Target, the crossover junction endodeoxyribonuclease RusA from Kushneria konosiri: MEAPAREGGPMITLSMPYPPSTNRLWRSARTNGKTKVLSSDEAKRFYSHAAVAIAEQGARGRKLAGPIEMTVTLYPRNRAKFDIDNRLKSLLDAFTKSAVWIDDSQVQRITVERAEEIVKEGRCIVTISTIGERS

Starting design, an 84-residue minibinder: QTNADQILEAWEAVSKQLLEEAKTLEEARRIYRSARRHAGRTFEAAARNAPPEWKEYYEAKKQEYFERVLKRLEEREKELRAAQ

Modelled complex:
């Protein structure tokens, strides 16, 4: 089948490293009611690998504008239980840090699914689509 | 390269890797069903945001992916049977 003469707005599909869950982004220590918040090694490693992956796949600096929809398929690294939505913050932050879009407030819809397969180190497949304006 | 082609290439790479690592017929078939389902939903989500004239094209590319991943399953099944 031939492609239509006109394509819609920009779309990016990326293979990404496995985003850590929100509760794994930070570590806290508690002494006499005070909480210290420390960046985890897992978070630091993820953001480094994510920046490289985004750049190598040509998505760095794309600065997609307007409303966005994102679809995520997560391939877990093990069978440990987790809340499926808790890996979204790190993923969104990674795209903002690499200027894939301007700001994560552009995201109007997210679909996230957990795959049954276990992949060494984990992985996710992300499709980012611009949504036409509604007026 | 169209947006639909990008989805196809990403999902084909994932399904190729997973099927190459499958060790049993049951595992290969499970991987096939799962990849088909998740990639299918990705094509469908993309089609929702596409102009009307593109929706049939996304459906065709989804079916093209399904044909490719089925062929990979069949090839992997032959390899696994030969190893018995």
């Amino acid at each position: 089948m031939e492609a239509p003469a006109r394509e819609g707005g920009p779309m990016i599909t990326l293979s990404m490293p496995y985003p850590p869950s929100t509760n794994r982004l930070w570590r806290s220590a508690r002494t006499n009611g005070k909480t210290k918040v420390l960046s985890s090694d897992e978070a630091k490693r993820f953001y480094s690998h994510a920046a490289v992956a985004i750049a190598e796949q040509g998505a760095r600096g794309r600065k997609l504008a307007g409303p966005i929809e994102m679809t995520v398929t997560l391939y877990p690294r093990n069978r440990a239980k987790f809340d499926i939505d808790n890996r979204l913050k790190s993923l969104l932050d990674a795209f903002t840090k690499s200027a894939v879009w301007i700001d994560d407030s552009q995201v109007q819809r997210i679909t996230v699914e957990r795959a049954e397969e276990i992949v060494k180190e984990g992985r996710c497949i992300v499709t980012i689509s611009t949504i036409g304006e509604r007026s | 390269q169209t947006n639909a082609d990008q989805i196809l290439e990403a999902w084909e790479a994932v399904s190729k890797q997973l099927l190459e690592e499958a060790k049993t017929l049951e595992e290969a078939r499970r991987i096939y069903r799962s990849a088909r389902r998740h990639a299918g939903r990705t094509f469908e989500a993309a089609a929702r945001n596409a102009p009307p004239e593109w929706k049939e094209y996304y459906e065709a590319k989804k079916q093209e992916y399904f044909e490719r991943v089925l062929k990979r399953l069949e090839e992997r099944e032959k390899e696994l049977r030969a190893a018995q």

The site spans a face of the target's β-sheet and neighbouring loops. Binder helix 1 lies over target Met11, Tyr75 and Ile125, helix 2 meets the acidic target residues Glu69, Glu113, Glu116 and Glu117, and helix 3 contacts the target's N-terminal tail. All structures and outcomes here are computed, and none rests on a binding measurement. Each candidate introduces mutations into the reference, the best binder so far, and is compared with it.

## Candidate 1

Gln17Val is predicted to be deleterious. In helix 1, Gln17 hydrogen-bonds to target Arg123, whereas the shorter, nonpolar valine finds no stable partner. Binder Asn3 also loses its bonds to target Glu7, so the cost may reflect lost polar contacts in both places.

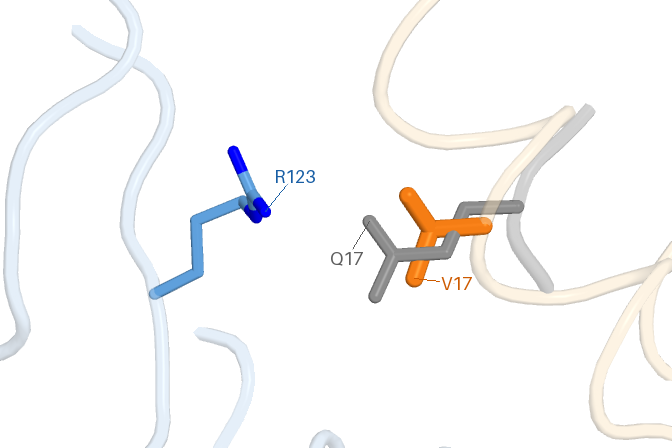
Gln17Val beside target Arg123, with the old side chain gray, the new one orange and target residues blue. The close-ups each come from a single predicted structure, whose polar contacts are dashed; the text follows the consensus of the predictions, so the two can differ.

## Candidate 2

With Ile31Trp, the modelled interface deteriorates sharply. Ile31 of helix 2 rests against target Glu117, and the mutant cannot be placed reliably on the target. The indole ring may be too large for the space beside this loop.

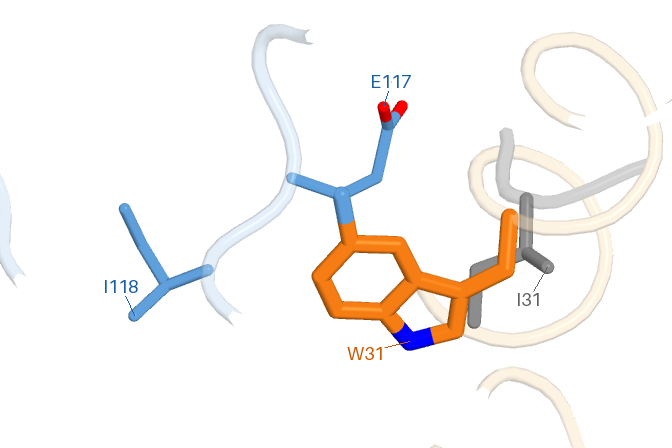
Ile31Trp with target Glu117 and Ile118.

## Candidate 3

Val14Glu and Ala45Thr together are predicted to be very harmful. Val14 in helix 1 lies against target Tyr75 and Ile125, while Ala45 in helix 2 only grazes target Glu69 and Thr71. No dependable binding mode emerges, and this pair alone cannot separate the effect of added charge from that of added bulk.

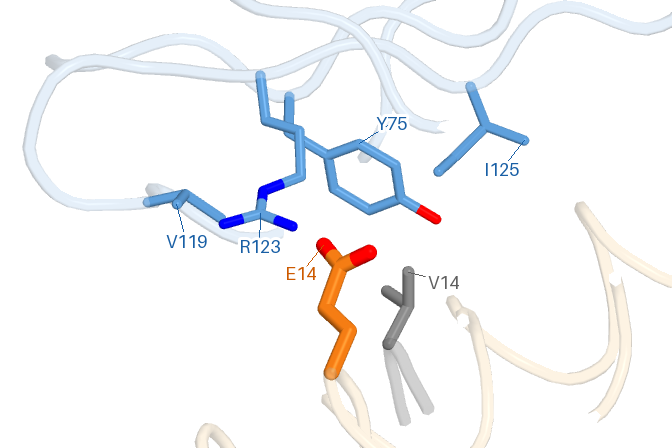
Val14Glu with target Tyr75, Val119, Arg123 and Ile125.

## Candidate 4

Leu18Tyr underperforms in silico. Leu18 in helix 1 contacts target Tyr75, and tyrosine keeps that contact while also reaching target Val119. The contacts do not explain the decline, but they show that touching more of the target need not improve a design.

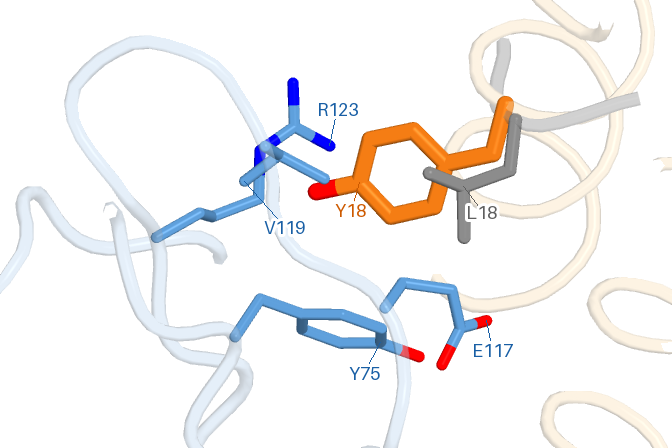
Leu18Tyr with target Tyr75, Glu117, Val119 and Arg123.

## Candidate 5

Ala46Gly is predicted to be harmful. Ala46 in helix 2 sits against target Met11, which glycine scarcely reaches. Losing the methyl group, along with glycine's low helix propensity, plausibly outweighs new contacts from binder Val14 to target Arg123 and from binder Leu18 to target Val119.

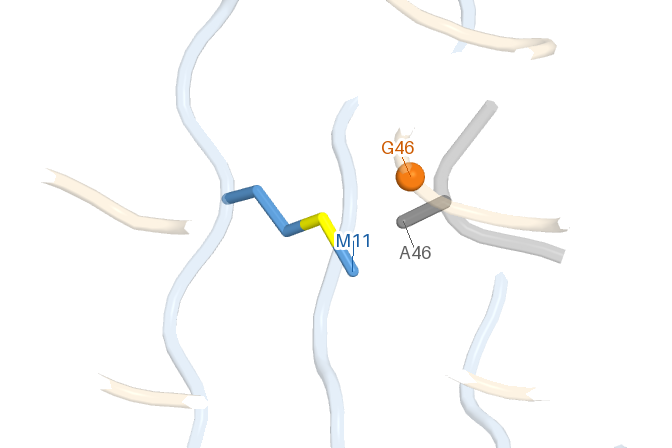
Ala46Gly beside target Met11.

## Candidate 6

Val14Glu on its own is predicted to be strongly deleterious. Again the binder has no reliable placement, so this mutation suffices to reproduce the result of candidate 3. A likely reason is the cost of burying a carboxylate against the largely nonpolar surface of target Tyr75 and Ile125.

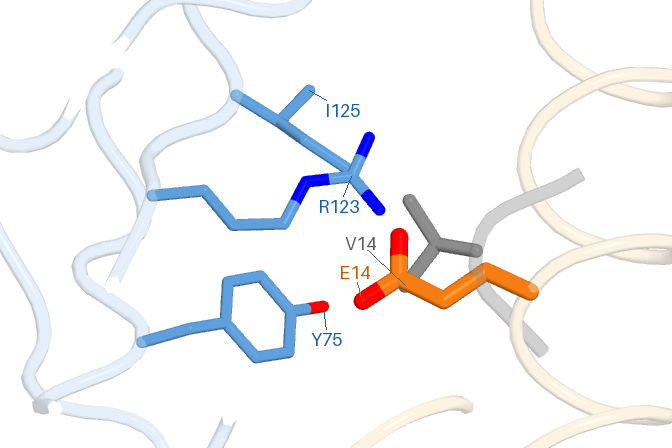
Val14Glu with target Tyr75, Arg123 and Ile125.

## Candidate 7

The combination of Arg30Val and Ala60Ser underperforms in silico. Position 30 in helix 2 stays at the fringe of the target's acidic loop, and position 60 in helix 3 still touches target Met1. Elsewhere, binder Ala10 gains target Thr13 and binder Val14 loses target Tyr75. That loss may matter, but neither mutation can be singled out.

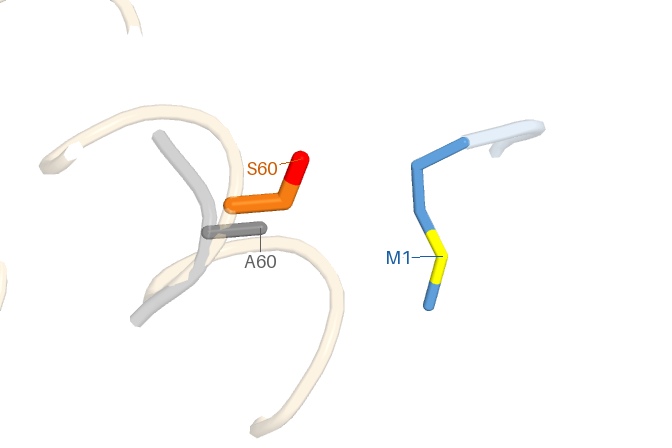
Ala60Ser beside target Met1.

## Candidate 8

When Ala46Phe is paired with Arg48Ser in helix 2, the modelled interface deteriorates. Phenylalanine keeps target Met11 and extends to target Thr127 and Ser129, but serine gives up the salt bridge from Arg48 to target Glu69. The wider contact may fail to repay the lost charge pair, or the ring may itself fit poorly.

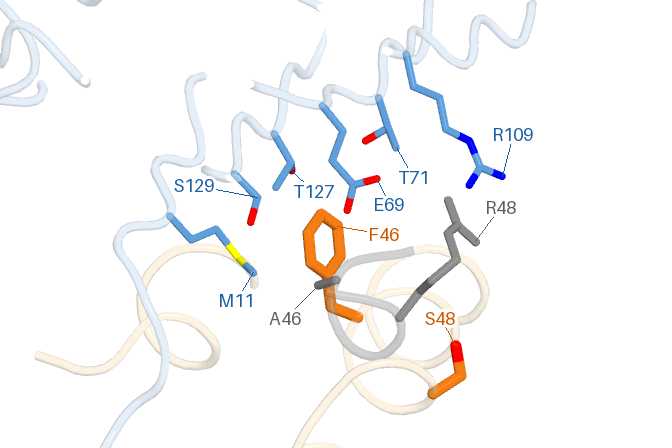
Ala46Phe and Arg48Ser with target Met11, Glu69, Thr71, Arg109, Thr127 and Ser129.

## Candidate 9

Ala10Ile with Ile31Val is predicted to be beneficial. In helix 1, Ala10 only brushes target Thr13, whereas isoleucine covers target Thr13, Leu14, Ser15 and Ile125. Val31 draws back from target Glu117, and binder Asn3 moves its hydrogen bonds from target Glu7 to Thr13. Filling space over the sheet with a branched hydrophobic group is a plausible explanation, although neither mutation is tested alone. Both enter the reference.

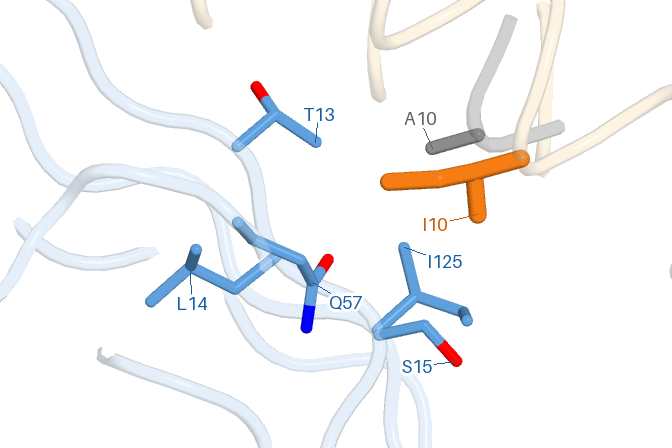
Ala10Ile with target Thr13, Leu14, Ser15, Gln57 and Ile125.

## Candidate 10

Asn49Phe underperforms by a wide margin in silico. Asn49 in helix 2 hydrogen-bonds to target Glu69 and touches target Ser129. Phenylalanine instead leans on target Glu69 and Arg134 without that bond, and binder Ala45 loses target Thr71. The rigid ring may disturb how this end of the helix sits.

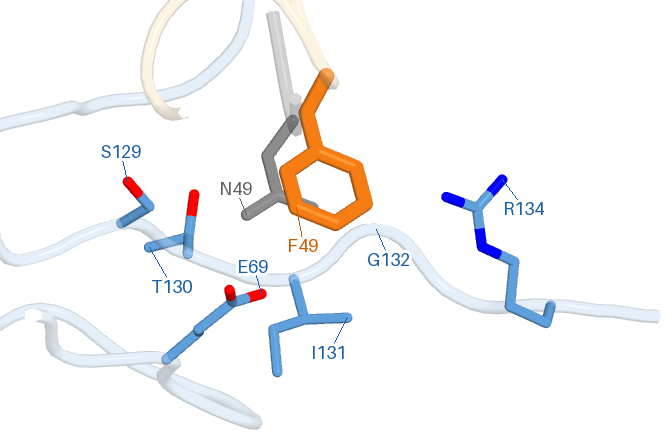
Asn49Phe with target residues including Glu69, Ser129 and Arg134.

## Candidate 11

Leu18Ile plus Arg48His is predicted to be deleterious. Position 18 exchanges target Tyr75 and Glu117 for Val119, while histidine, shorter than arginine and mostly uncharged, forms no salt bridge to target Glu69. Binder Asn3 also loses its bonds to target Thr13. Either mutation could be responsible.

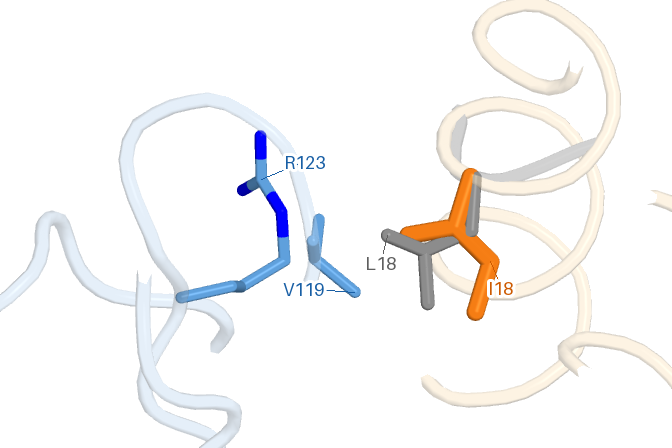
Leu18Ile with target Val119 and Arg123, the old binder superposed on the new pose.

## Candidate 12

Asn49Leu and Tyr57Trp are jointly predicted to be neutral, and the reference is unchanged. Leucine touches target Glu69 without a hydrogen bond, and tryptophan in helix 3 covers target Met1 through Pro4 as tyrosine does. Unless the two effects cancel, this suggests that candidate 10 suffers more from its ring than from the missing bond.

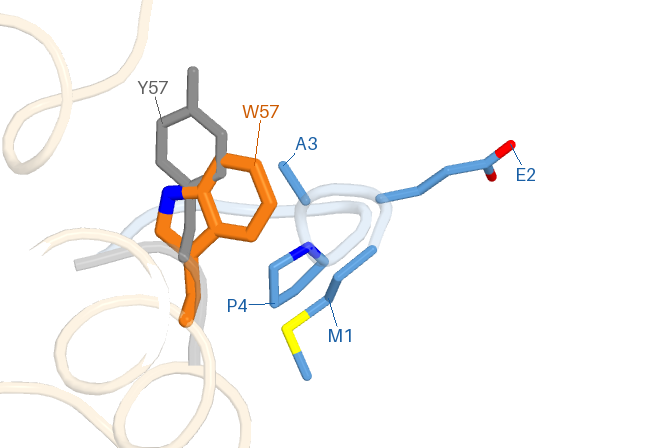
Tyr57Trp along target Met1, Glu2, Ala3 and Pro4.

## Candidate 13

With Ser34His, the modelled interface improves. Histidine preserves the hydrogen bond from this helix 2 position to target Glu117 and also lays its ring against target Glu116 and Glu117. A larger polar side chain probably suits the acidic loop by adding surface while still bonding to it. His34 is carried forward.

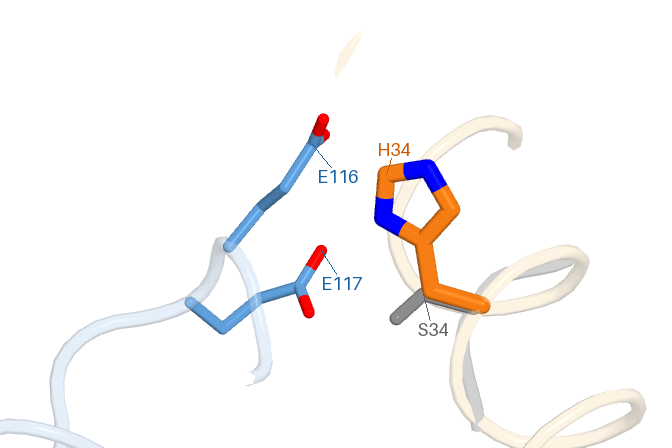
Ser34His with target Glu116 and Glu117.

## Candidate 14

Glu56Tyr is predicted to be harmful. Both side chains at this helix 3 position make only marginal contact with target Met1, so the interface offers no clear explanation.

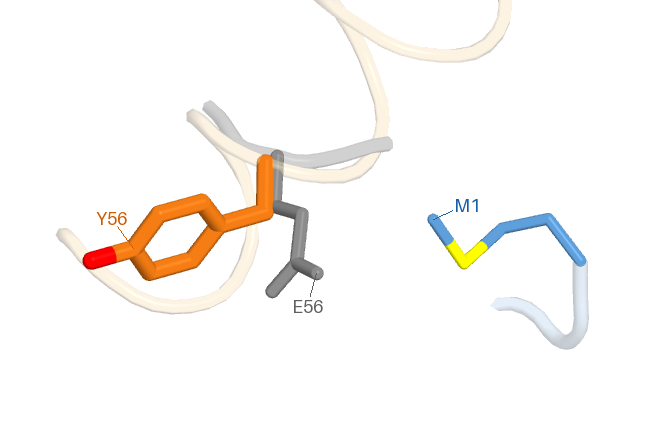
Glu56Tyr beside target Met1.

## Candidate 15

Ile10Tyr greatly underperforms the reference in silico. Tyrosine retains target Thr13, Leu14 and Ser15 and adds a hydrogen bond to target Gln57, but loses target Ile125. Binder Asn3 and Ile7 also leave target Thr13. The long ring may shift helix 1 away from the fit that compact isoleucine allows.

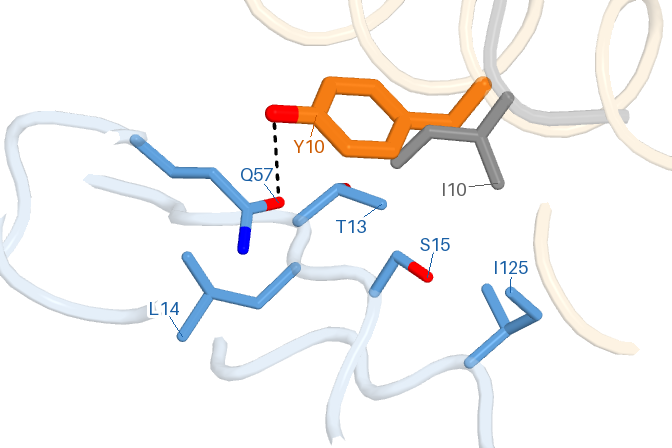
Ile10Tyr with target Thr13, Leu14, Ser15, Gln57 and Ile125.

## Candidate 16

Ala45Ser combined with Arg48His is predicted to be severely deleterious. In the reference, Ala45 rests on target Thr71 and Arg48 pairs with target Glu69, whereas the mutant yields no trustworthy complex. Every candidate that replaces Arg48 fares worse, which suggests that the salt bridge matters, although each also carries a second mutation.

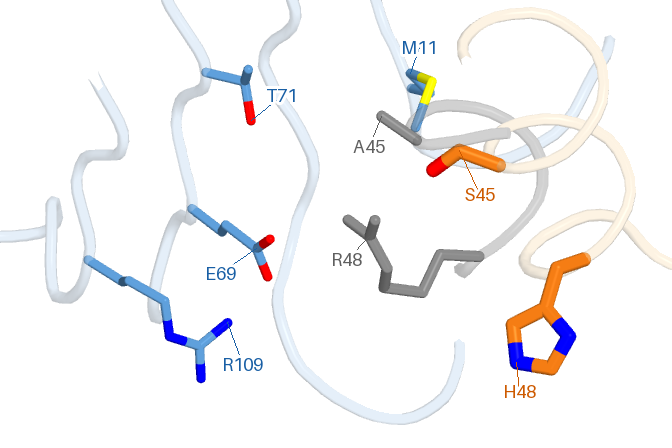
Ala45Ser and Arg48His with target Met11, Glu69, Thr71 and Arg109.

## Candidate 17

Pro51Tyr is predicted to be harmless but brings no gain, and is not retained. Pro51, in the loop after helix 2, touches target Gly8, and tyrosine extends this to target Arg6 and Glu7. Binder Glu53 gains a salt bridge to target Arg6, while binder Val14 and Gln17 lose target Arg123. These changes may offset one another.

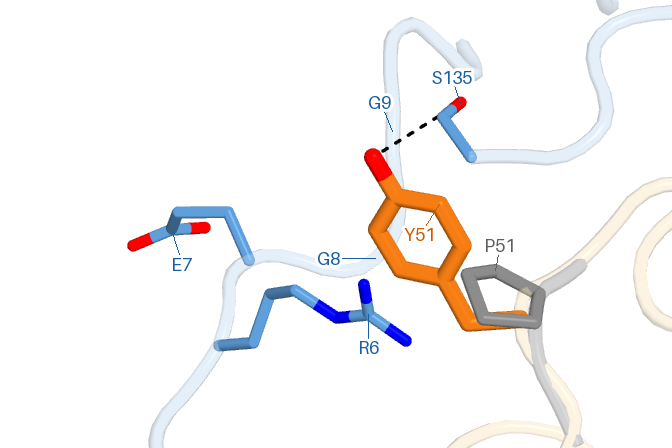
Pro51Tyr with target Arg6, Glu7, Gly8, Gly9 and Ser135.

## Candidate 18

Gln6Arg with Trp11Phe, both in helix 1, outperforms the reference in silico. The longer arginine hydrogen-bonds to target Gln57, which glutamine hardly reaches. Phenylalanine keeps target Ile125 but releases target Thr73 and Tyr75, and binder Arg41 now bonds to target Thr73 and the backbone of target Val72, perhaps using the vacated space. Binder Val14 and Gln17 lose target Arg123, so those contacts appear dispensable here. The gain cannot be assigned to either mutation, and both are kept.

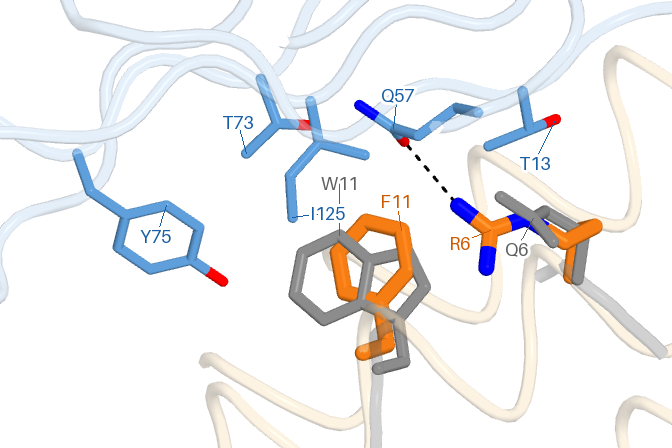
Gln6Arg and Trp11Phe with target Thr13, Gln57, Thr73, Tyr75 and Ile125.

## Candidate 19

With Arg6Leu and Tyr57Val, the modelled interface deteriorates drastically, and no reliable arrangement is found. Leucine cannot reproduce the hydrogen bond from binder Arg6 to target Gln57, and valine is probably too small to cover target Met1 through Pro4 as binder Tyr57 does. Their separate contributions are unresolved.

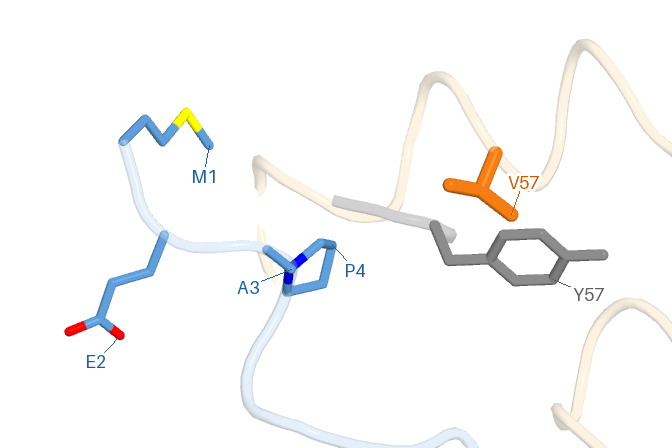
Tyr57Val along target Met1, Glu2, Ala3 and Pro4.

## Final design and target preferences

The best design overall is candidate 18: QTNADRILEIFEAVSKQLLEEAKTLEEARRVYRHARRHAGRTFEAAARNAPPEWKEYYEAKKQEYFERVLKRLEEREKELRAAQ

It carries Gln6Arg, Ala10Ile, Trp11Phe, Ile31Val and Ser34His. It far outperforms the starting design in silico, and its interface is predicted with confidence.

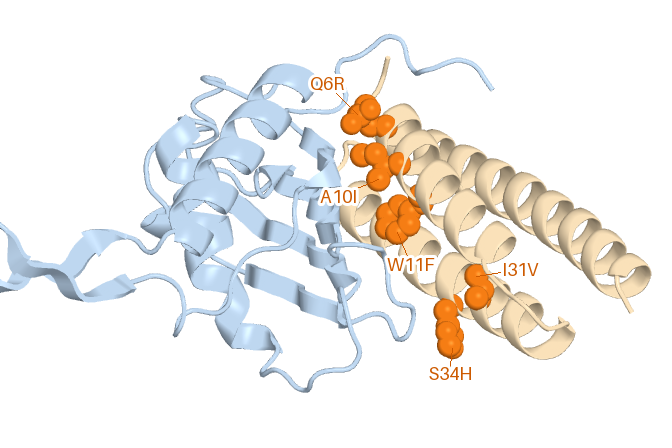
The final complex, with the target pale blue, the binder pale orange and side chains that differ from the start as orange spheres.

On binder helix 1, the predictions favor a hydrophobic face of well-matched size: Ile10 over target Thr13 to Ser15 and Ile125, Phe11 on target Ile125, and Val14 and Leu18 on target Tyr75. Polar side chains flank it, with binder Asn3 bonding to target Thr13 and binder Arg6 to target Gln57.

On helix 2, they favor hydrogen-bond donors and positive charges facing the target's carboxylates: His34 at target Glu117, Arg37, His38 and Arg41 at target Glu113, and Arg48 and Asn49 at target Glu69. Positions 37, 38 and 41 are never mutated, so their roles rest on contacts alone. Alanine remains the best-supported choice at positions 45 and 46, as does an aromatic residue at position 57 of helix 3, against the target's tail.

The predictions most strongly disfavor a carboxylate at binder position 14 and bulky rings at positions 10, 31 and 49. They also disfavor valine at 17, tyrosine at 18 or 56, glycine at 46 and, with less certainty, the removal of Arg48.